# Nanobody mutations against a secreted Paracoccaceae protein

The target, a secreted protein from Paracoccaceae or possibly one domain of it: MRIAALIALVASPALGADDRPLSAEAFAALTTGRTITYSSGGIYYGTEQYLPGRRVIWTFGDYCQEGRWDARDDMICFTYEDDEAPSCWIFRRRADGLAAWDDDDPEGEPLVSTYQSRAPMACGPEVGV

The starting nanobody: QVQLVESGGGLVQAGDSLRLSCAASGRTDSLKMTAWFRQAPGKEREFVAAIKLRSGTTYYADSVRGRFTISKDNAKNTVNLRMNSLKSEDTAIYYCAASLRNLSPGKKHEGVYDYWGQGTQVTVSS

Backbone model:
Amino acid sequence: MRIAALIALVASPALGADDRPLSAEAFAALTTGRTITYSSGGIYYGTEQYLPGRRVIWTFGDYCQEGRWDARDDMICFTYEDDEAPSCWIFRRRADGLAAWDDDDPEGEPLVSTYQSRAPMACGPEVGV
Amino acid sequence: QVQLVESGGGLVQAGDSLRLSCAASGRTDSLKMTAWFRQAPGKEREFVAAIKLRSGTTYYADSVRGRFTISKDNAKNTVNLRMNSLKSEDTAIYYCAASLRNLSPGKKHEGVYDYWGQGTQVTVSS
């Protein structure tokens, strides 16, 4: 009498879970020179190009906004256009990309990266002309 | 589902103050950000101010900075816009809008807001 369904013998040790927020240096190493697409709840959220000098270009898929990021405590903070206050996110590395929680809702639905490349973003008519 | 209702519009004189309120009802615990937009006759709708509902972080258009104050009242489930030193150029229909996500960037773009009120008229006579 043989029961083959009981042979789940090998539990590989889980990779050590380092769920700490990314430092400025780690974030820069993972992002600079890349264009990264983010989703929330499986729905497209936006795309960000990361340039040298902590510069960024963001789009919701139609036109682009230029900005900068900096580190503040355990957060990465972005300022776009003429905003008077930055928007800060807690970034963490995942096995297949990045996840980001808004500091206003650190236990809510994160942004998750779904695609990245080294290609620059195509931005609206001002850029394409 | 969320419903937004603006109130507090009216006719005032230049230099006066006015307070708009945006009352939210329905499934409001999912809202992350509320904003005010306005539309003057013959013009495109424009951003006025926004507030993150949990942190209270505020944002303002340059044209209203220092004159307008956005605030929240958690007990009443409302967001208010206090408008001081009103000018004839502030004449518009004022709309409340809300988002299920904290918007940065994009808070100034009407297309990223999930819910809208019907609007309230503000008229500033000179």

The site combines aromatic residues, including Y45, F60, Y63 and Y80, with acidic ones, mostly in loops. Initially, the binder's CDR3 lies against the aromatics, while its CDR2 faces target D102, D104 and D105. Numbering is sequential along each chain, with no antibody scheme.

All structures and outcomes here come from computation, not from experiment. Each variant is compared with the baseline, the best design up to that point.

## R to D at position 101

For R to D at position 101, the predicted outcome is a loss of affinity. This CDR3 arginine rests against target Y45, whereas the aspartate variant has no reliable placement. A short, negative side chain probably suits neither the ring nor the acidic surroundings.

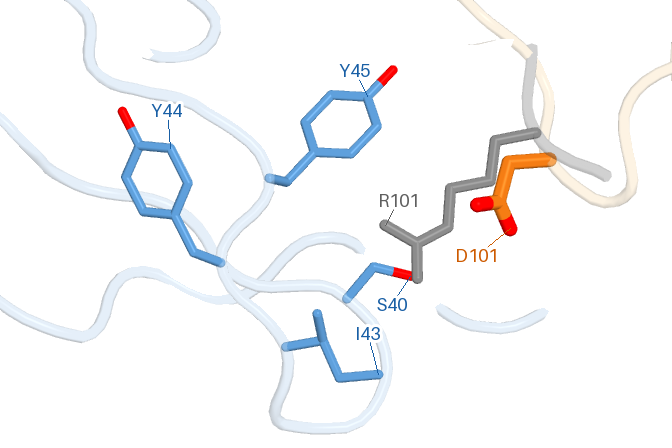
R to D at position 101 near target Y44 and Y45, with the old side chain gray, the new one orange and target residues blue. Throughout, dashed lines are the polar contacts of just the one model drawn; the text counts only contacts that most of the models share.

## S to T at position 30, H to R at position 109

With S to T at position 30 and H to R at position 109, the modelled hold on the target is tighter. Neither residue at CDR1 position 30 makes steady contact. In CDR3, H109 simply leans on target Y63. Arginine keeps that contact, forms a salt bridge with target D62, and hydrogen-bonds to Q65 and to Y63, backbone included. Its reach and charge plausibly help, although the mutations are not separated here. Both enter the baseline.

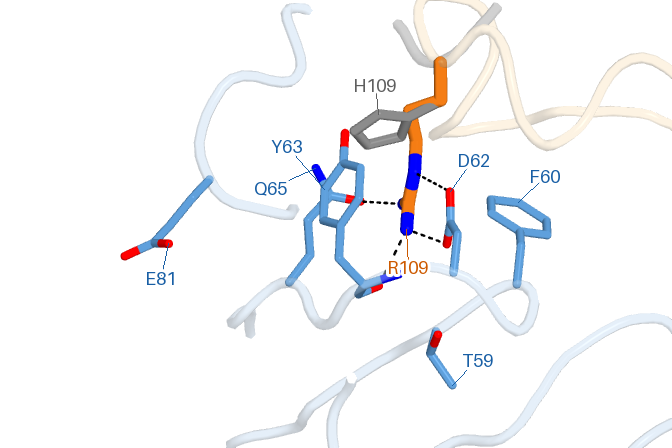
H to R at position 109 beside target D62, Y63 and Q65.

## P to S at position 105

Carrying P to S at position 105, the nanobody is predicted to bind more strongly than the baseline. The CDR3 proline sits against target F60 and Y80, while serine only grazes its neighbours. The pose shifts: binder K52 trades its salt bridge with target D104 for one with D105, which binder R54 releases. Removing proline's constraint may let the loop settle better. The mutation is kept.

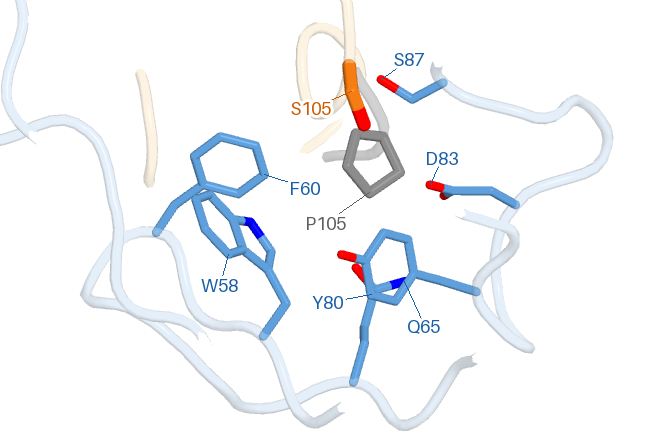
P to S at position 105 among target F60, Y80, D83 and S87.

## N to S at position 102, S to N at position 104

The CDR3 pair N to S at position 102 and S to N at position 104 gives a predicted loss of affinity. Binder N102 hydrogen-bonds to target D105, but serine merely brushes Y45. At binder position 104, asparagine keeps the hydrogen bond to target D102 and also reaches S87 and W89. The pose moves, however, and binder K52 loses target D105. Those losses may outweigh the additions, with neither mutation individually accountable.

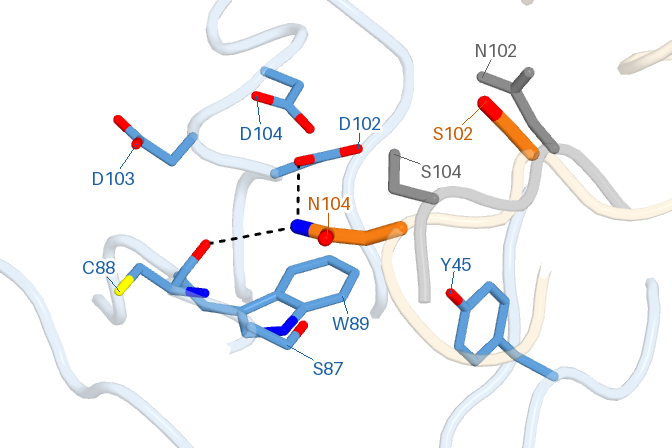
N to S at position 102 and S to N at position 104, near target Y45, S87, W89 and D102.

## V to M at position 112

Changing V to M at position 112 makes the computed hold much looser. This CDR3 valine touches target F60, and methionine extends to Y45 as well. Meanwhile, binder R101 loses its F60 packing and its hydrogen bond to the Y45 backbone, and R109 loses its bond to the Y63 backbone. The longer side chain appears to crowd its neighbours.

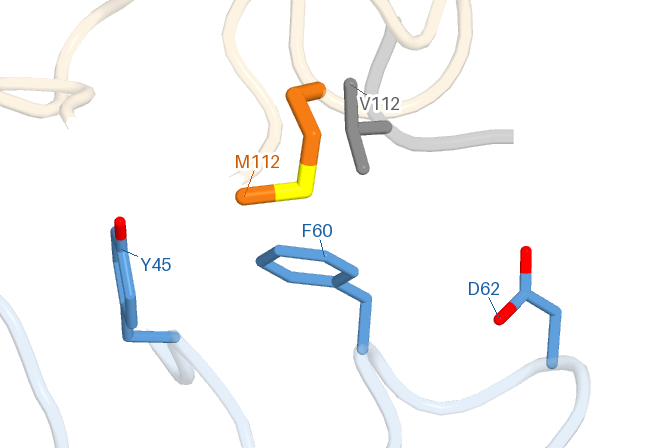
V to M at position 112 beside target Y45 and F60.

## R to H at position 109

With R to H at position 109, the nanobody is expected to bind far more weakly. Arginine engages target F60, D62, Y63 and Q65, and restoring histidine leaves the pose uncertain. Histidine is shorter and mostly uncharged, so it probably cannot sustain that network. This reversal supports arginine as the useful half of the earlier pair.

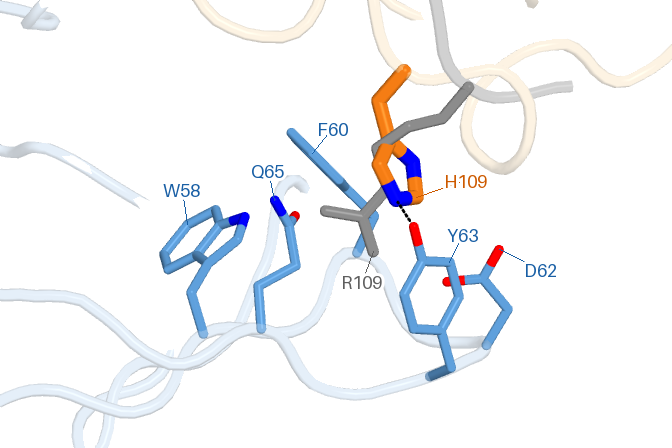
R to H at position 109 near target F60, D62, Y63 and Q65.

## K to Y at position 107

For K to Y at position 107, the prediction is a gain of affinity. In the current pose, neither residue contacts the target steadily from this CDR3 position. Elsewhere, binder K52 returns from target D105 to D104, and binder R54 settles against D105. The contacts do not clearly explain the gain, which may be indirect. Tyrosine joins the baseline.

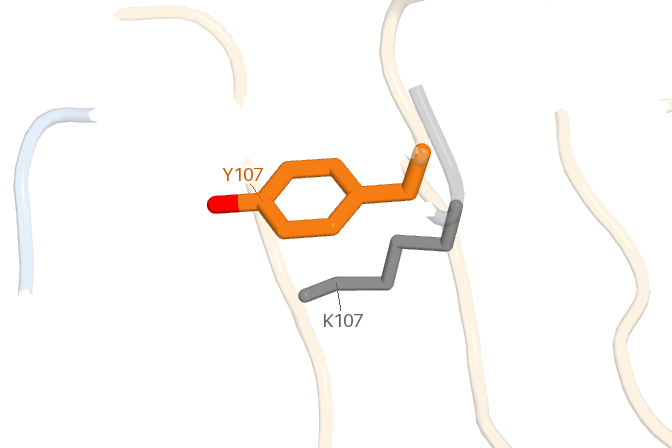
K to Y at position 107, with no target residue close enough to draw.

## R to Y at position 101, S to R at position 105

Combining R to Y at position 101 with S to R at position 105 loosens the predicted hold greatly. Binder R101 lies against target Y45 and F60 and hydrogen-bonds to their backbones, while S105 makes only glancing contacts. The variant has no dependable pose. Tyrosine may fail to reproduce those bonds, or arginine may be too bulky at 105.

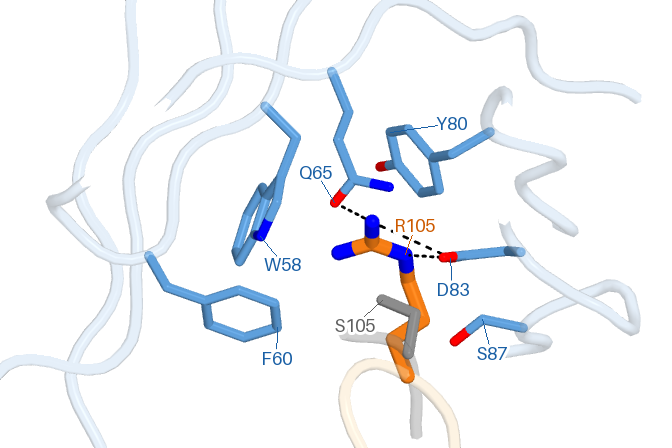
S to R at position 105 among target F60, Y80, D83 and S87.

## K to N at position 52, R to F at position 109

Carrying K to N at position 52 and R to F at position 109, the nanobody is predicted to be a much weaker binder. K52 in CDR2 forms salt bridges with target D102 and D104, as R109 does with target D62. Both replacements are neutral, and no convincing pose emerges. Losing either charge could be responsible.

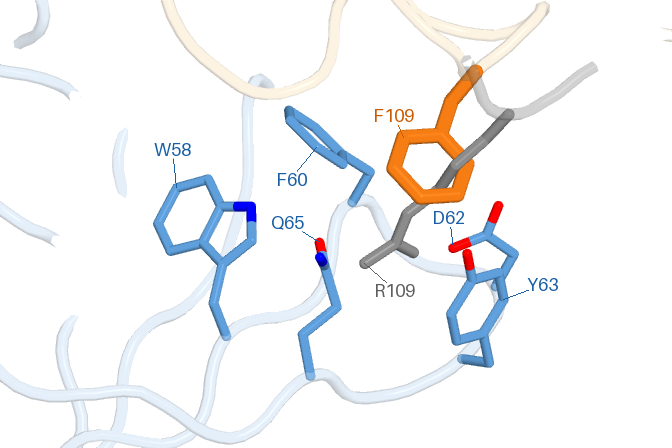
R to F at position 109 beside target F60, D62, Y63 and Q65.

## S to D at position 104, G to L at position 106

For S to D at position 104 with G to L at position 106, the predicted loss of affinity is large. In CDR3, S104 hydrogen-bonds to target D102, and G106 skims target F60 and D83. The variant cannot be placed with confidence. Aspartate may repel target D102, and leucine may not fit where glycine does.

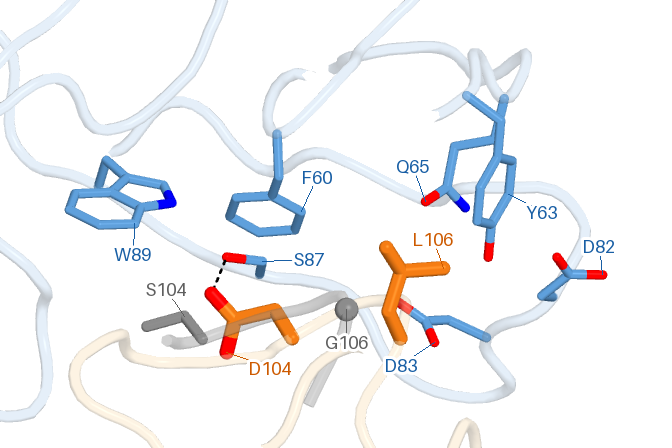
S to D at position 104 and G to L at position 106, near target F60, D83, S87 and W89.

## Y to F at position 59, L to Q at position 103

With Y to F at position 59 and L to Q at position 103, the modelled hold is looser. Y59 in CDR2 just reaches target D104, while phenylalanine makes no lasting contact. In CDR3, glutamine still lies against target F60, as leucine does, but its polar amide may suit that ring less well. This variant alone cannot separate the effects.

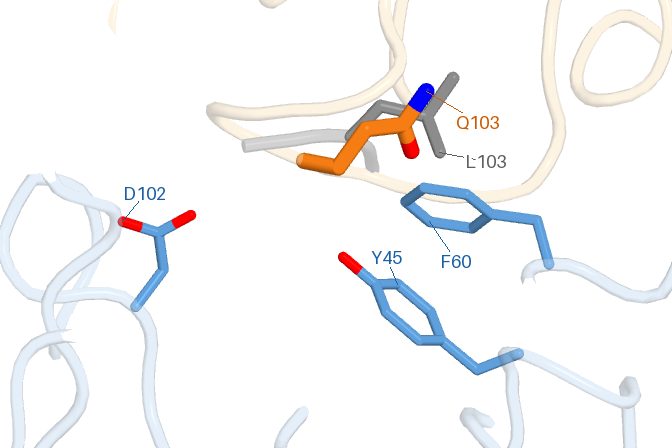
L to Q at position 103 near target Y45, F60 and D102.

## L to G at position 103

Carrying L to G at position 103, the nanobody is expected to bind far more weakly. The packing against target F60 disappears, leaving a faint touch on Y45, and several CDR2 contacts go too. Leucine probably supplies both a hydrophobic partner for the ring and support for the loop's shape.

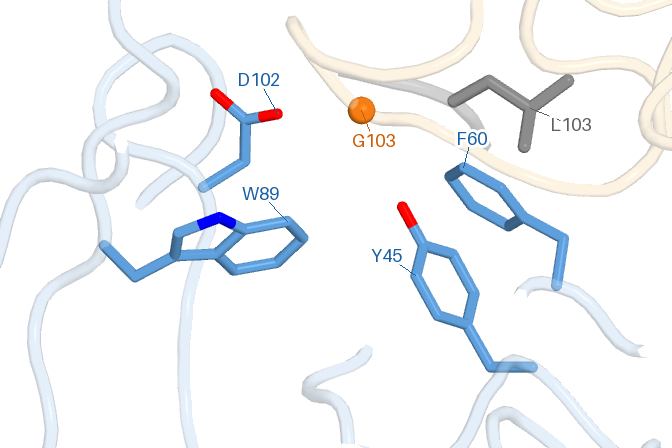
L to G at position 103 beside target Y45 and F60.

## R to V at position 54, T to Y at position 57

The CDR2 pair R to V at position 54 and T to Y at position 57 brings a predicted loss of affinity. Valine gives up arginine's salt bridge with target D105, its hydrogen bond to the E107 backbone and its packing against G108. Tyrosine still touches target D104 but lacks threonine's hydrogen bond. Either mutation could weaken the fit to this acidic loop.

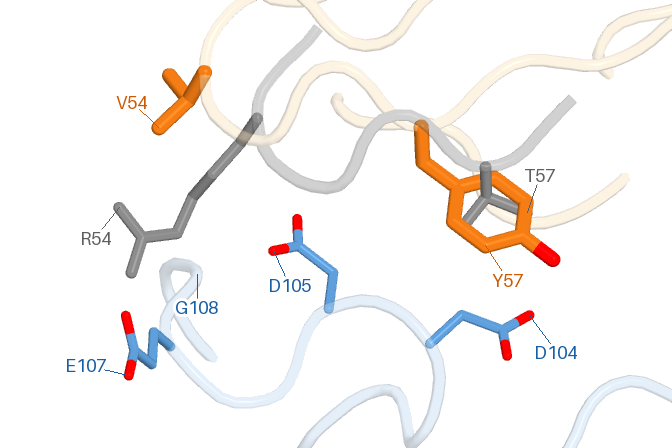
R to V at position 54 and T to Y at position 57, facing target D104, D105, E107 and G108.

## R to A at position 101, G to V at position 106

Changing R to A at position 101 and G to V at position 106 leaves the computed hold much looser. No reliable pose remains. Alanine cannot make arginine's hydrogen bonds to the backbones of target Y45 and F60, and valine adds bulk near F60 and D83. Either could be enough.

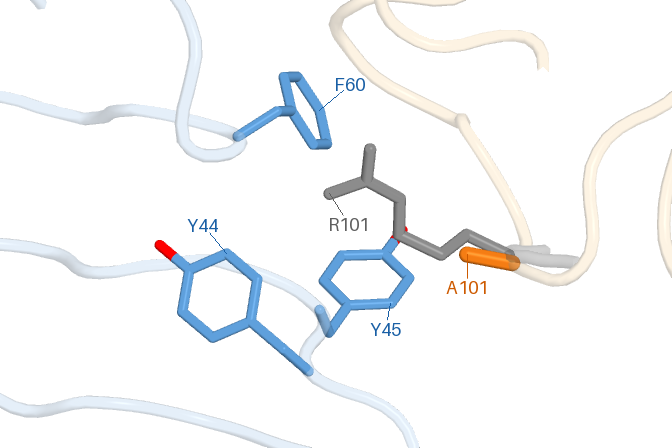
R to A at position 101, laid onto the baseline's pose beside target Y44, Y45 and F60.

## G to D at position 106

With G to D at position 106, the nanobody is predicted to bind far more weakly. Glycine lies close to target F60 and D83, and the aspartate variant has no trustworthy pose. Repulsion from D83 is possible, but the leucine and valine variants also lose their poses, albeit with other mutations present. A need for glycine's small size or flexibility would fit them all.

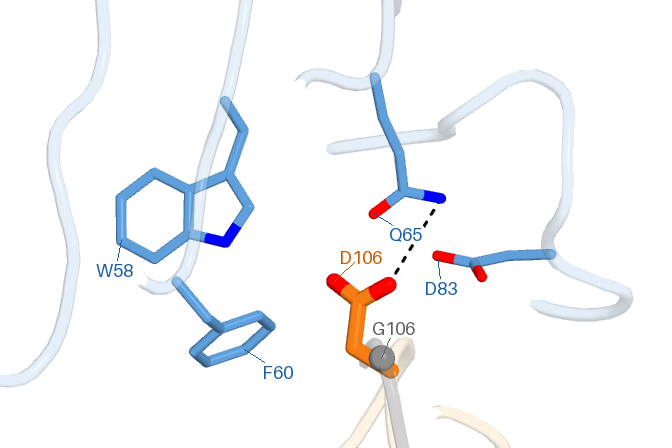
G to D at position 106 near target F60 and D83.

## R to K at position 54

For R to K at position 54, predicted affinity is about unchanged. Lysine holds none of arginine's contacts with target D105, E107 and G108, though binder N102 gains a hydrogen bond to D105. Those arginine contacts therefore seem dispensable. The earlier CDR2 pair may have suffered from the lost charge or from tyrosine at 57. The baseline retains arginine.

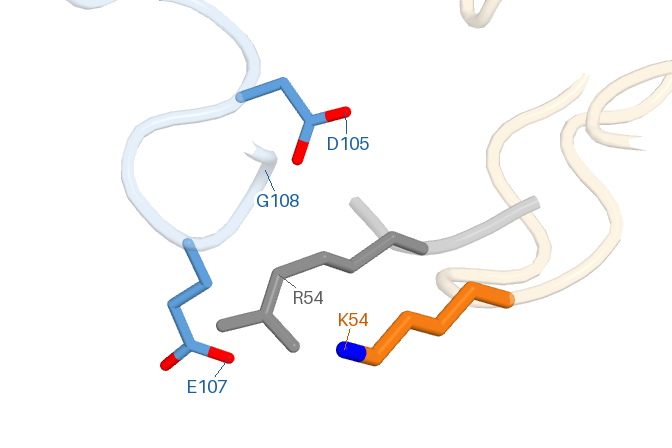
R to K at position 54 facing target D105, E107 and G108.

## Y to F at position 59

With Y to F at position 59 alone, the modelled hold is neither appreciably tighter nor looser. Removing the hydroxyl costs only a marginal contact with target D104. This points to glutamine at 103 as the likely liability in their shared variant. The baseline retains tyrosine.

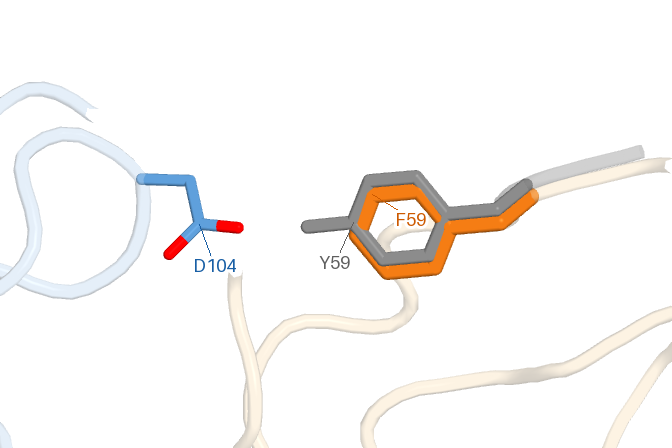
Y to F at position 59 near target D104.

## The final design

The best design overall: QVQLVESGGGLVQAGDSLRLSCAASGRTDTLKMTAWFRQAPGKEREFVAAIKLRSGTTYYADSVRGRFTISKDNAKNTVNLRMNSLKSEDTAIYYCAASLRNLSSGYKREGVYDYWGQGTQVTVSS

It carries S to T at position 30, P to S at position 105, K to Y at position 107 and H to R at position 109. Its modelled interface is confident, and its predicted binding is far stronger than the starting nanobody's.

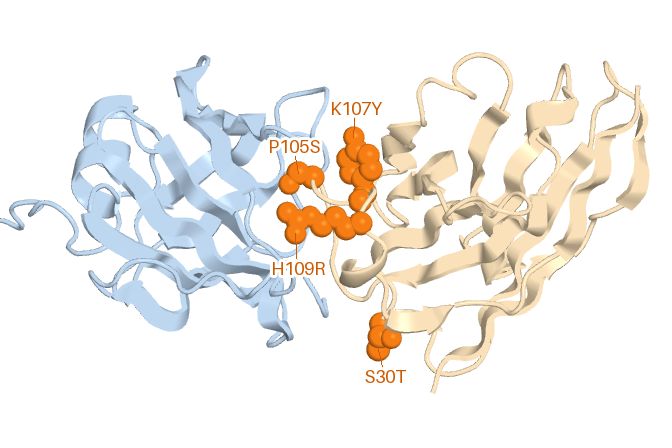
The final complex, with the target pale blue, the binder pale orange and side chains that differ from the start as orange spheres.

## What this target wants from a binder

The predictions favor a CDR3 that surrounds target F60 and uses arginines to reach nearby polar groups. Binder R101 bonds to the backbones of target Y45 and F60, and binder R109 engages target D62, Y63 and Q65. Against the F60 ring, hydrophobic leucine suits binder position 103 and compact valine suits 112. Glycine is preferred at 106, serine over proline at 105, and tyrosine over lysine at 107, the last for unclear reasons.

Around target D102, D104 and D105, the models favor positive charge and hydrogen-bond donors. Binder K52, T57, N102 and S104 are worth keeping, though each is tested only in a pair. Position 54 accepts arginine or lysine, and 59 accepts tyrosine or phenylalanine.

The predictions argue against acidic residues at binder positions 101 and 106, and probably 104. They also disfavor replacing either CDR3 arginine, removing the hydrophobic side chain at 103, or adding bulk at 106 or 112.